# Mutations at the interface of a nanobody and an Hpt domain protein

The target is an Hpt domain-containing protein from Sulfuriflexus, and the sequence used may be just one of its domains.

Target sequence: METTTPIYDKDLSLQLAGGKPDLAEQMLGMLLRDLPQLCEQANVAAAANDNEALFRSVHKINGSTRYCGVPALGEAADELELEIKAGSTDITAAIQRLNEEAERLIALKKQ

The site is mostly helical, with hydrophobic and charged side chains side by side and a short loop at one edge. The binder is a 113-residue nanobody that touches it with all three CDR loops.

Starting design: QVQLQESGGGLVQPGGSLRLSCAASGTIGRIPVMGWYRQAPGKERELVASIMDTGSTEYAESVEGRFTISRDNVKNTLYLQMNSLKPEDTAMYYCRDMLTDSWGQGTQVTVSS

In silico complex, binder last:
Amino acid sequence: METTTPIYDKDLSLQLAGGKPDLAEQMLGMLLRDLPQLCEQANVAAAANDNEALFRSVHKINGSTRYCGVPALGEAADELELEIKAGSTDITAAIQRLNEEAERLIALKKQ
Amino acid sequence: QVQLQESGGGLVQPGGSLRLSCAASGTIGRIPVMGWYRQAPGKERELVASIMDTGSTEYAESVEGRFTISRDNVKNTLYLQMNSLKPEDTAMYYCRDMLTDSWGQGTQVTVSS
């Protein structure tokens, strides 16, 4: 799978936090803490064919990445949200990508 | 830019509760991260709780489980519900737009017998 989108962009994270390193770190920490539960909620909603709950979960993930320099996860969440809005009948690949990017980000920041 | 005004402070006995409010005047759409800070006499101002526009929250260890931060999306009002108050919670409490560094004037909370 080819990707040039970084998992974490430190300069972007700082820029989105108004140039404040402590705020950038805090917002990323809040995302990382919540991300496993948000992804689980999306996965459960998808398995239940509950499109409204699925949209809400994915929309929250997408919004949460807005102020963190996490372009790969943000792109995955945005693409999945667009597919949900479009009424796509098969979102399996997009959900898999969301989960993969979430796991990659969590793993990267543990180091 | 945004003006912030706290209210709801007062004198309360240990174990009591207070609810602080912070009204944001003038709209700036979404304020991405807001927080409550406090400053006790002789101490540095410290973060108590923060909330993102998405609803994600974080709490200082000393208040977790006792305080709840929340936000009214219609009125751009930030709240801090403070339960099980202790004397060490005595401080001037401030709300802050954490991205732009706009601060309120503060509201005093005093927990005493």

Residues are numbered sequentially along each chain, not by an antibody scheme. Every structure and every conclusion about binding here comes from computational prediction rather than measurement. Each mutant is made from, and compared with, the working design, meaning the best one so far.

## 1. L99P

L99P is predicted to weaken the interaction greatly. In CDR3, Leu99 packs against target Ala17 and makes a backbone hydrogen bond to target Lys20. The proline mutant has no reliable pose, so its contacts cannot be read. Proline restricts the backbone and lacks an amide hydrogen, and either could disturb this loop.

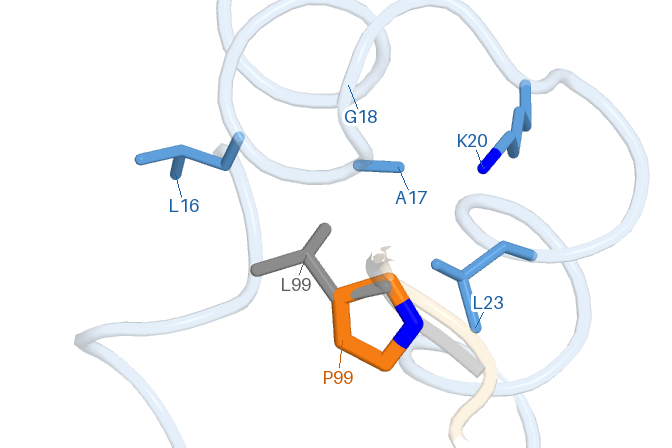
L99P near target Ala17, Lys20 and Leu23, with the old side chain gray, the new one orange and target residues blue. Only one of the repeated predictions is pictured each time, with dashes for its possible hydrogen bonds; some don't hold up in repeat predictions, and the text doesn't count them.

## 2. S56L

With S56L introduced, predicted affinity rises. Ser56 in CDR2 hydrogen-bonds to target Asp34, whereas leucine packs against target Met30, Leu31, Asp34, Lys60 and Ser64. Binder Thr54 also gains a hydrogen bond to target Ser64. Filling this partly hydrophobic patch appears to be worth more than the serine's bond. The mutant becomes the working design.

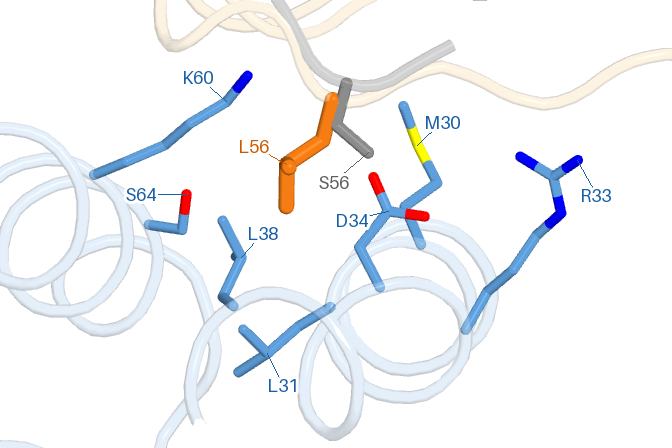
S56L among target Met30, Leu31, Asp34, Lys60 and Ser64.

## 3. M98Q

If M98Q is made, the binder is expected to bind better. Met98 in CDR3 packs on target Leu23. Glutamine has a similar length but ends in an amide, which hydrogen-bonds to target Gln26 and probably accounts for the gain. The mutation is carried forward.

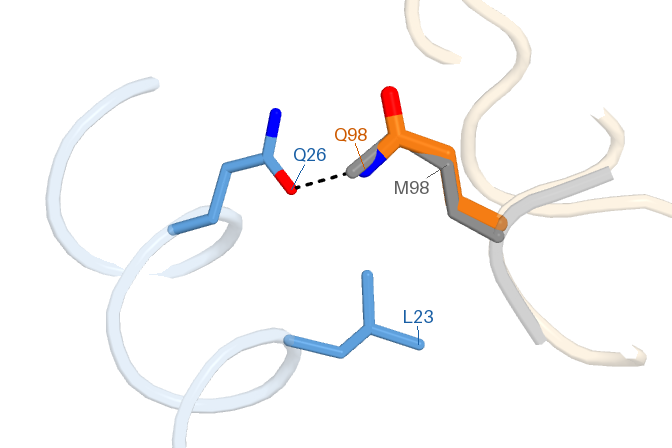
M98Q beside target Leu23 and Gln26.

## 4. M52L

Compared with the working design, M52L has the advantage in predicted binding. Met52 in CDR2 lies against target Met30, Ser64 and Tyr67. Leucine exchanges the Ser64 contact for target Met27, although binder Leu99 loses a contact with target Leu23. The branched, less flexible side chain may fit this nonpolar surface more closely. Leu52 joins the working design.

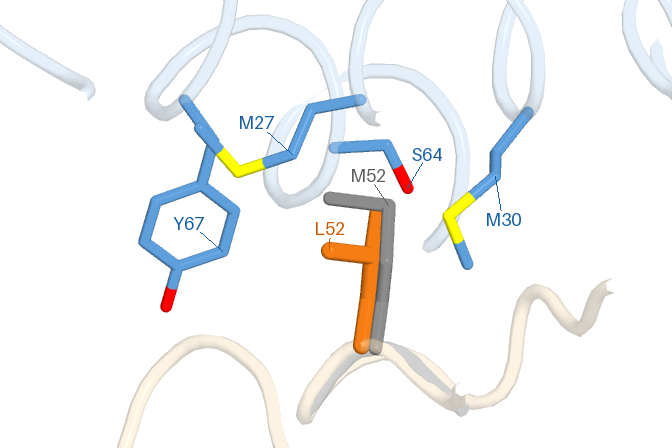
M52L with target Met27, Met30, Ser64 and Tyr67.

## 5. Y59L

Modelled binding after Y59L is about the same. Neither tyrosine nor leucine at this CDR2 position makes a lasting contact with the target, which is consistent with the tie. Tyr59 stays.

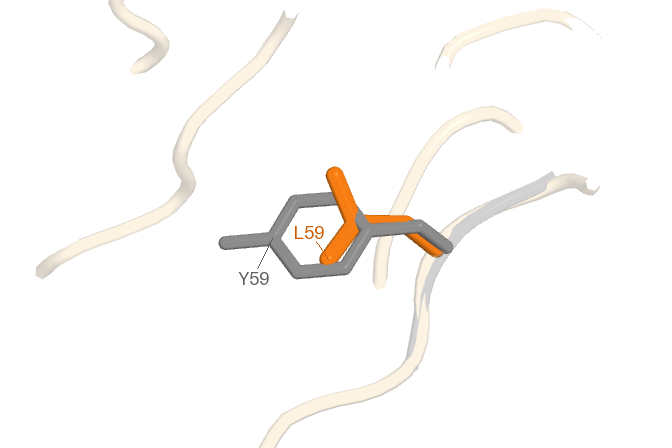
Y59L, with no target residue close enough to be drawn.

## 6. L99R

L99R weakens the predicted interaction. Arginine rests on target Leu23, giving up the leucine's packing on target Ala17 and its backbone bond to target Lys20. A long, cationic side chain may sit poorly near that lysine and pull the backbone out of place. Leu99 is retained.

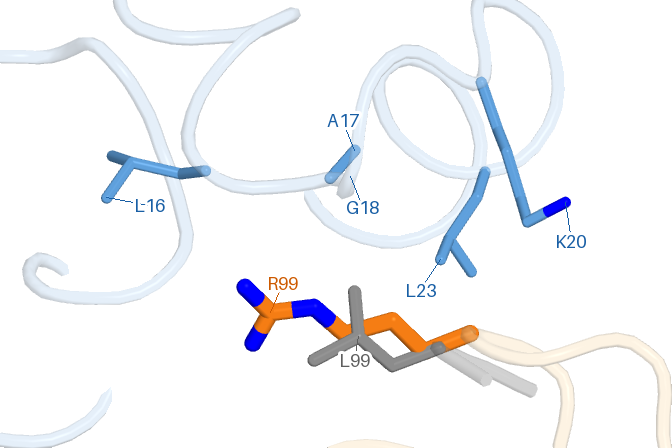
L99R near target Ala17, Lys20 and Leu23.

## 7. Q98M

With Q98M, which restores the starting residue, computed affinity falls. Both side chains pack on target Leu23, but only glutamine hydrogen-bonds to target Gln26. Binder Glu58 loses its own bond to Gln26 as well, suggesting that Gln98 supports a small polar network. Gln98 is kept.

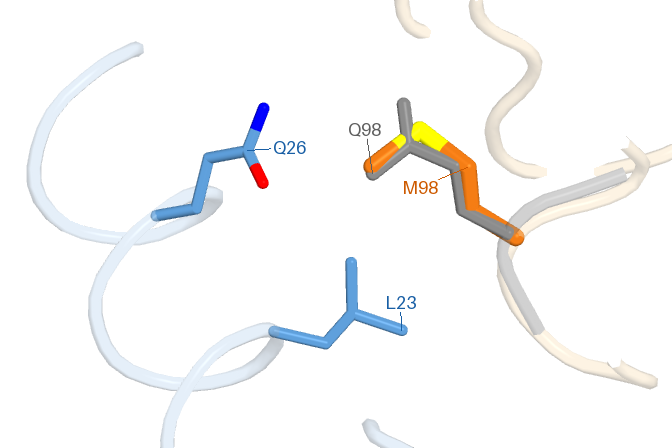
Q98M beside target Leu23 and Gln26.

## 8. D101Y

The D101Y mutant is expected to bind far worse. Asp101 in CDR3 forms a salt bridge with target Lys20, which the uncharged tyrosine can only lie against. Binder Gln98 also loses its bond to target Gln26. A new contact between binder Leu99 and target Leu23 apparently does not compensate, and Asp101 stays.

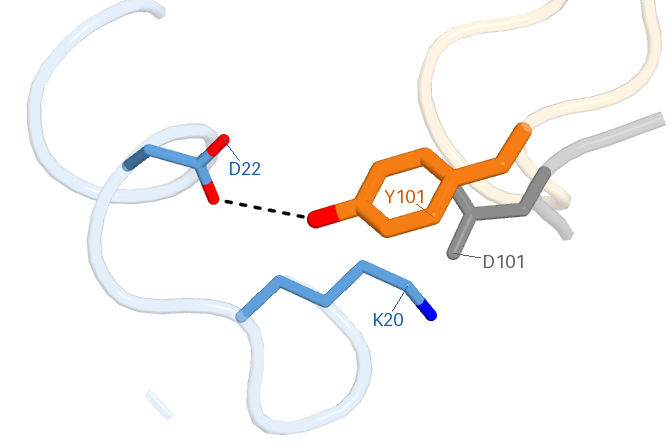
D101Y near target Lys20 and Asp22.

## 9. L99A

Between L99A and the working design, predicted binding strongly favors the working design. Alanine only grazes target Lys20 and Leu23. The Ala17 packing and the backbone bond are gone, as is the bond from binder Glu58 to target Gln26. Since alanine and arginine both lose a bond their backbones could make, leucine's fit probably holds the loop in position.

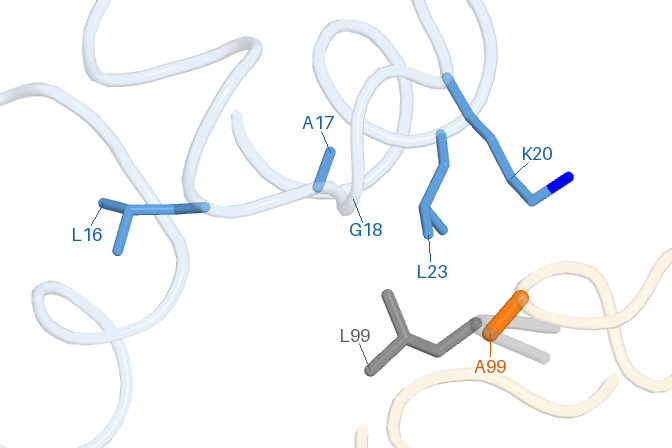
L99A near target Ala17, Lys20 and Leu23.

## 10. G55D

After G55D, modelled binding is essentially unchanged. Gly55 in CDR2 only brushes target Lys60. Aspartate could in principle pair with that lysine, but it forms no stable contact with the target. The mutation is not adopted.

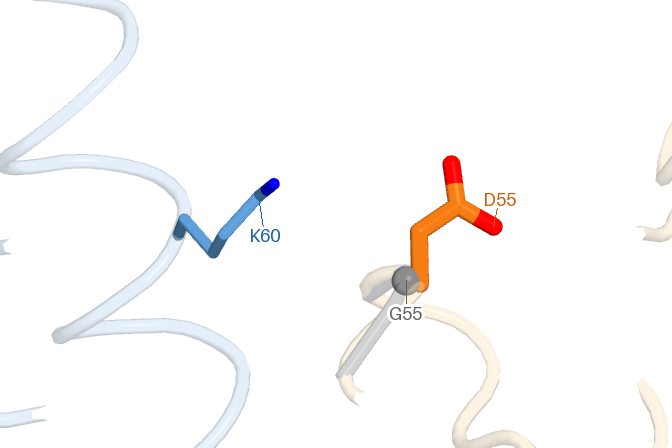
G55D near target Lys60.

## 11. L52S

L52S sharply weakens the predicted interaction. Leucine covers target Met27, Met30 and Tyr67, while serine scarcely reaches Met30. Binder Arg30 gains a hydrogen bond to the backbone of target Leu16, and binder Pro32 and Leu56 pick up target Met27 and Met30, respectively. These gains seem unable to replace the lost hydrophobic packing, and Leu52 remains.

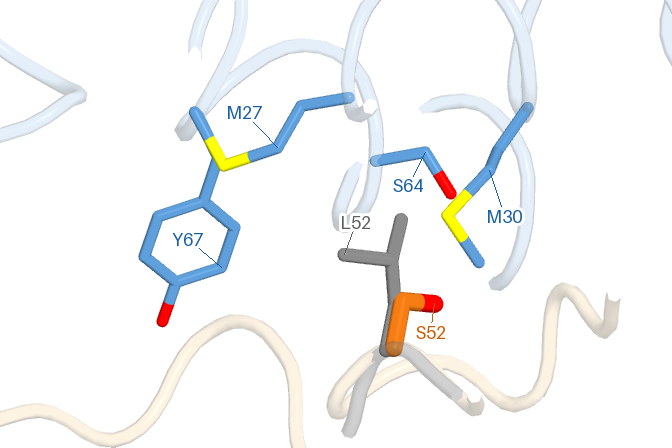
L52S with target Met27, Met30 and Tyr67.

## 12. S50F

With S50F introduced, predicted affinity drops steeply. Ser50 in CDR2 hydrogen-bonds to target Gln26 and packs on target Met30. Phenylalanine contacts target Leu23, Gln26, Met27 and Met30 but cannot make that bond. Binder Val33 loses its hold on Leu23 and Met27, and binder Leu56 loses target Leu31, so the ring probably crowds an already filled interface. Ser50 is kept.

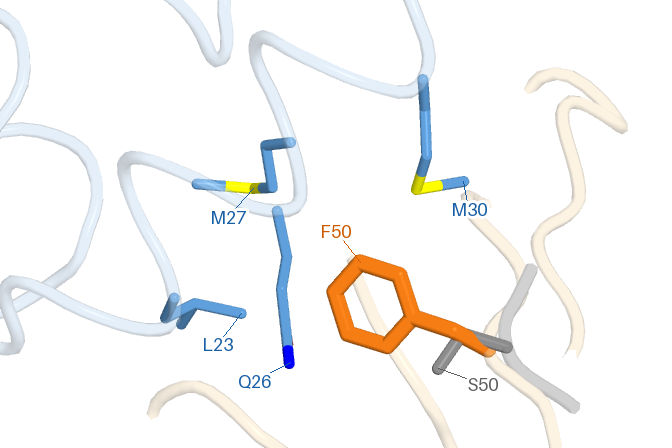
S50F against target Leu23, Gln26, Met27 and Met30.

## 13. L56S

If Leu56 is reverted by L56S, binding is expected to be much worse. Serine recovers its hydrogen bond to target Asp34 but abandons the packing on target Leu31, Asp34, Lys60 and Ser64. Binder Asp53 comes away from target Tyr67, and binder Thr54 loses its bond to Ser64. Leu56, which stays, appears to steady this stretch of CDR2.

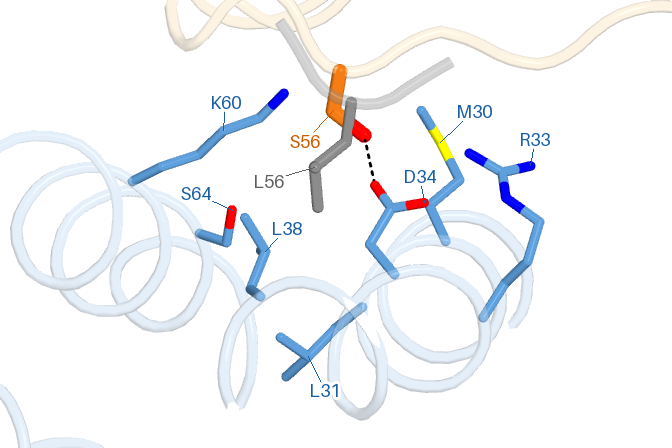
L56S among target Leu31, Asp34, Lys60 and Ser64.

## 14. T57S

T57S and the working design are roughly tied in predicted binding. Thr57 in CDR2 lightly touches target Met30 and Arg33, and serine is just as marginal against target Met30 and Asp34. The methyl group seems to contribute little, and the working design is unchanged.

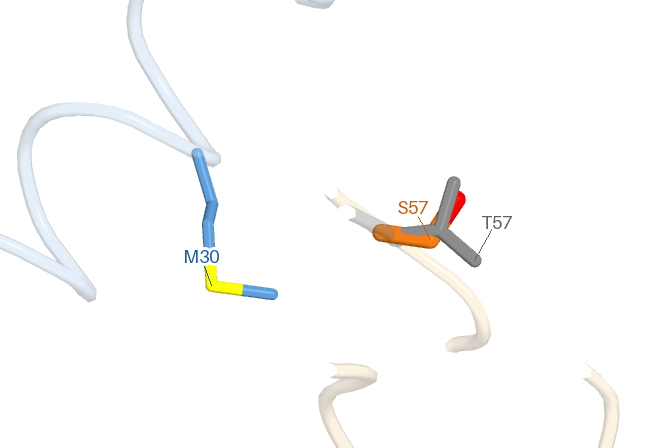
T57S near target Met30.

## 15. L56T

Modelled binding after L56T is greatly reduced. Threonine packs only on target Met30, leaving the leucine's patch around target Leu31 and Lys60, and binder Thr54 no longer packs on target Ser64. Like serine, it is probably too short and polar for this space. Leu56 is retained.

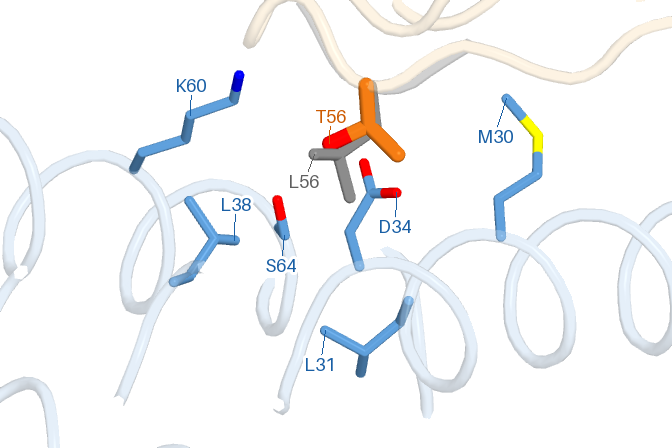
L56T among target Met30, Leu31, Asp34, Lys60 and Ser64.

## 16. T54E

T54E is predicted to weaken the interaction substantially. Thr54 in CDR2 sits against target Gly63 and Ser64 and hydrogen-bonds to the latter. Glutamate makes only glancing contact with target His59 and Lys60, and is probably too large to lie so close to the helix.

Binder Asp53 and Glu58 lose their bonds to target Tyr67 and Gln26, respectively. Binder Arg30 newly engages Tyr67 and binder Pro32 reaches target Met27, apparently without offsetting the losses. Thr54 stays.

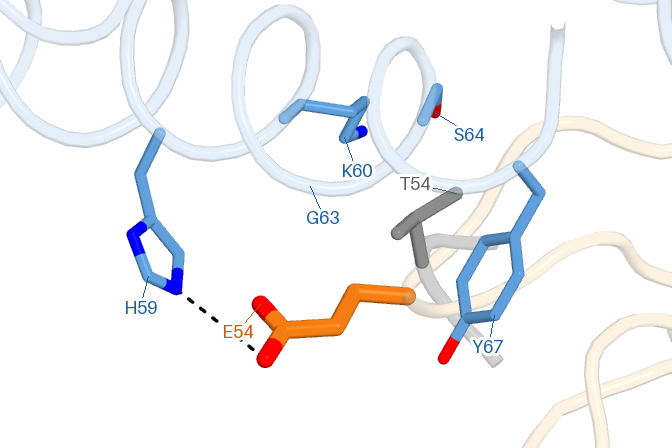
T54E near target His59, Lys60, Gly63 and Ser64.

## 17. I51Y

With I51Y introduced, computed affinity holds about steady. Isoleucine and tyrosine at this CDR2 position both skim target Met30. Packing on Met30 passes from binder Leu52 to Leu56, with no evident net effect. Ile51 is kept.

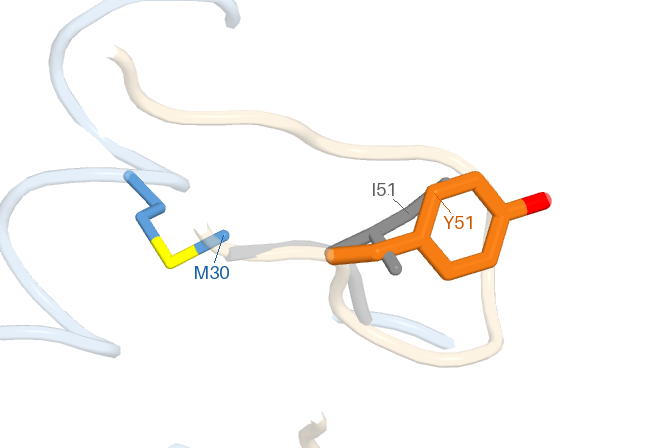
I51Y near target Met30.

## 18. T57K

The T57K mutant is expected to bind about equally well. Lysine, like threonine, stays at the fringe of target Met30 and Arg33, so its length and charge seem to matter little. The mutation is not carried forward.

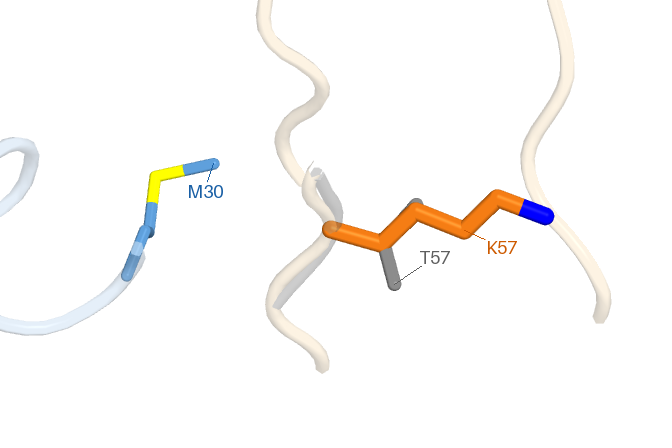
T57K near target Met30.

## Final design and what the predictions favor

The best design carries S56L, M98Q and M52L. Its interface is modelled with confidence, and it is predicted to bind far better than the starting design.

Final design: QVQLQESGGGLVQPGGSLRLSCAASGTIGRIPVMGWYRQAPGKERELVASILDTGLTEYAESVEGRFTISRDNVKNTLYLQMNSLKPEDTAMYYCRDQLTDSWGQGTQVTVSS

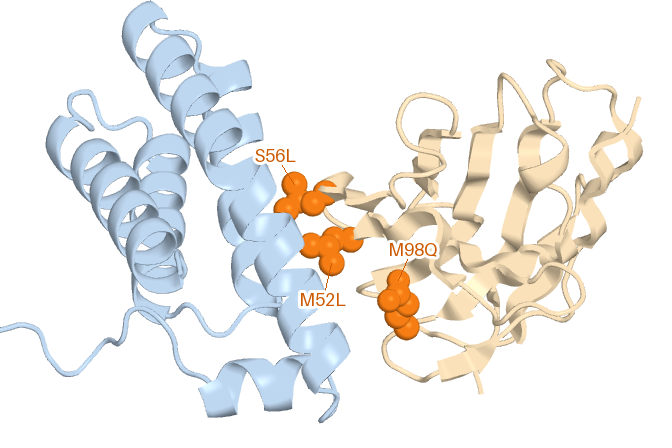
The final complex, with the target pale blue, the binder pale orange and the side chains that differ from the start as orange spheres.

The predictions favor leucine at three binder positions: 52, over target Met27, Met30 and Tyr67; 56, between target Leu31, Asp34, Lys60 and Ser64; and 99, against target Ala17 with a backbone bond to Lys20. Binder Pro32, Val33 and Asp53 also contact the target, but are untested.

Polar residues are favored where they have a partner. Binder Ser50, Gln98 and the untested Glu58 converge on target Gln26, the compact binder Thr54 bonds to target Ser64, and the acidic binder Asp101 pairs with target Lys20. Binder positions 51, 55, 57 and 59 tolerate the changes tried, without predicted gain.

The changes to avoid are small polar residues at 52 or 56, a bulky ring at 50, glutamate at 54, removal of the amide at 98 or the charge at 101, and proline, alanine or arginine at 99. Overall, the models favor close hydrophobic packing that leaves the neighboring hydrogen bonds and salt bridge intact.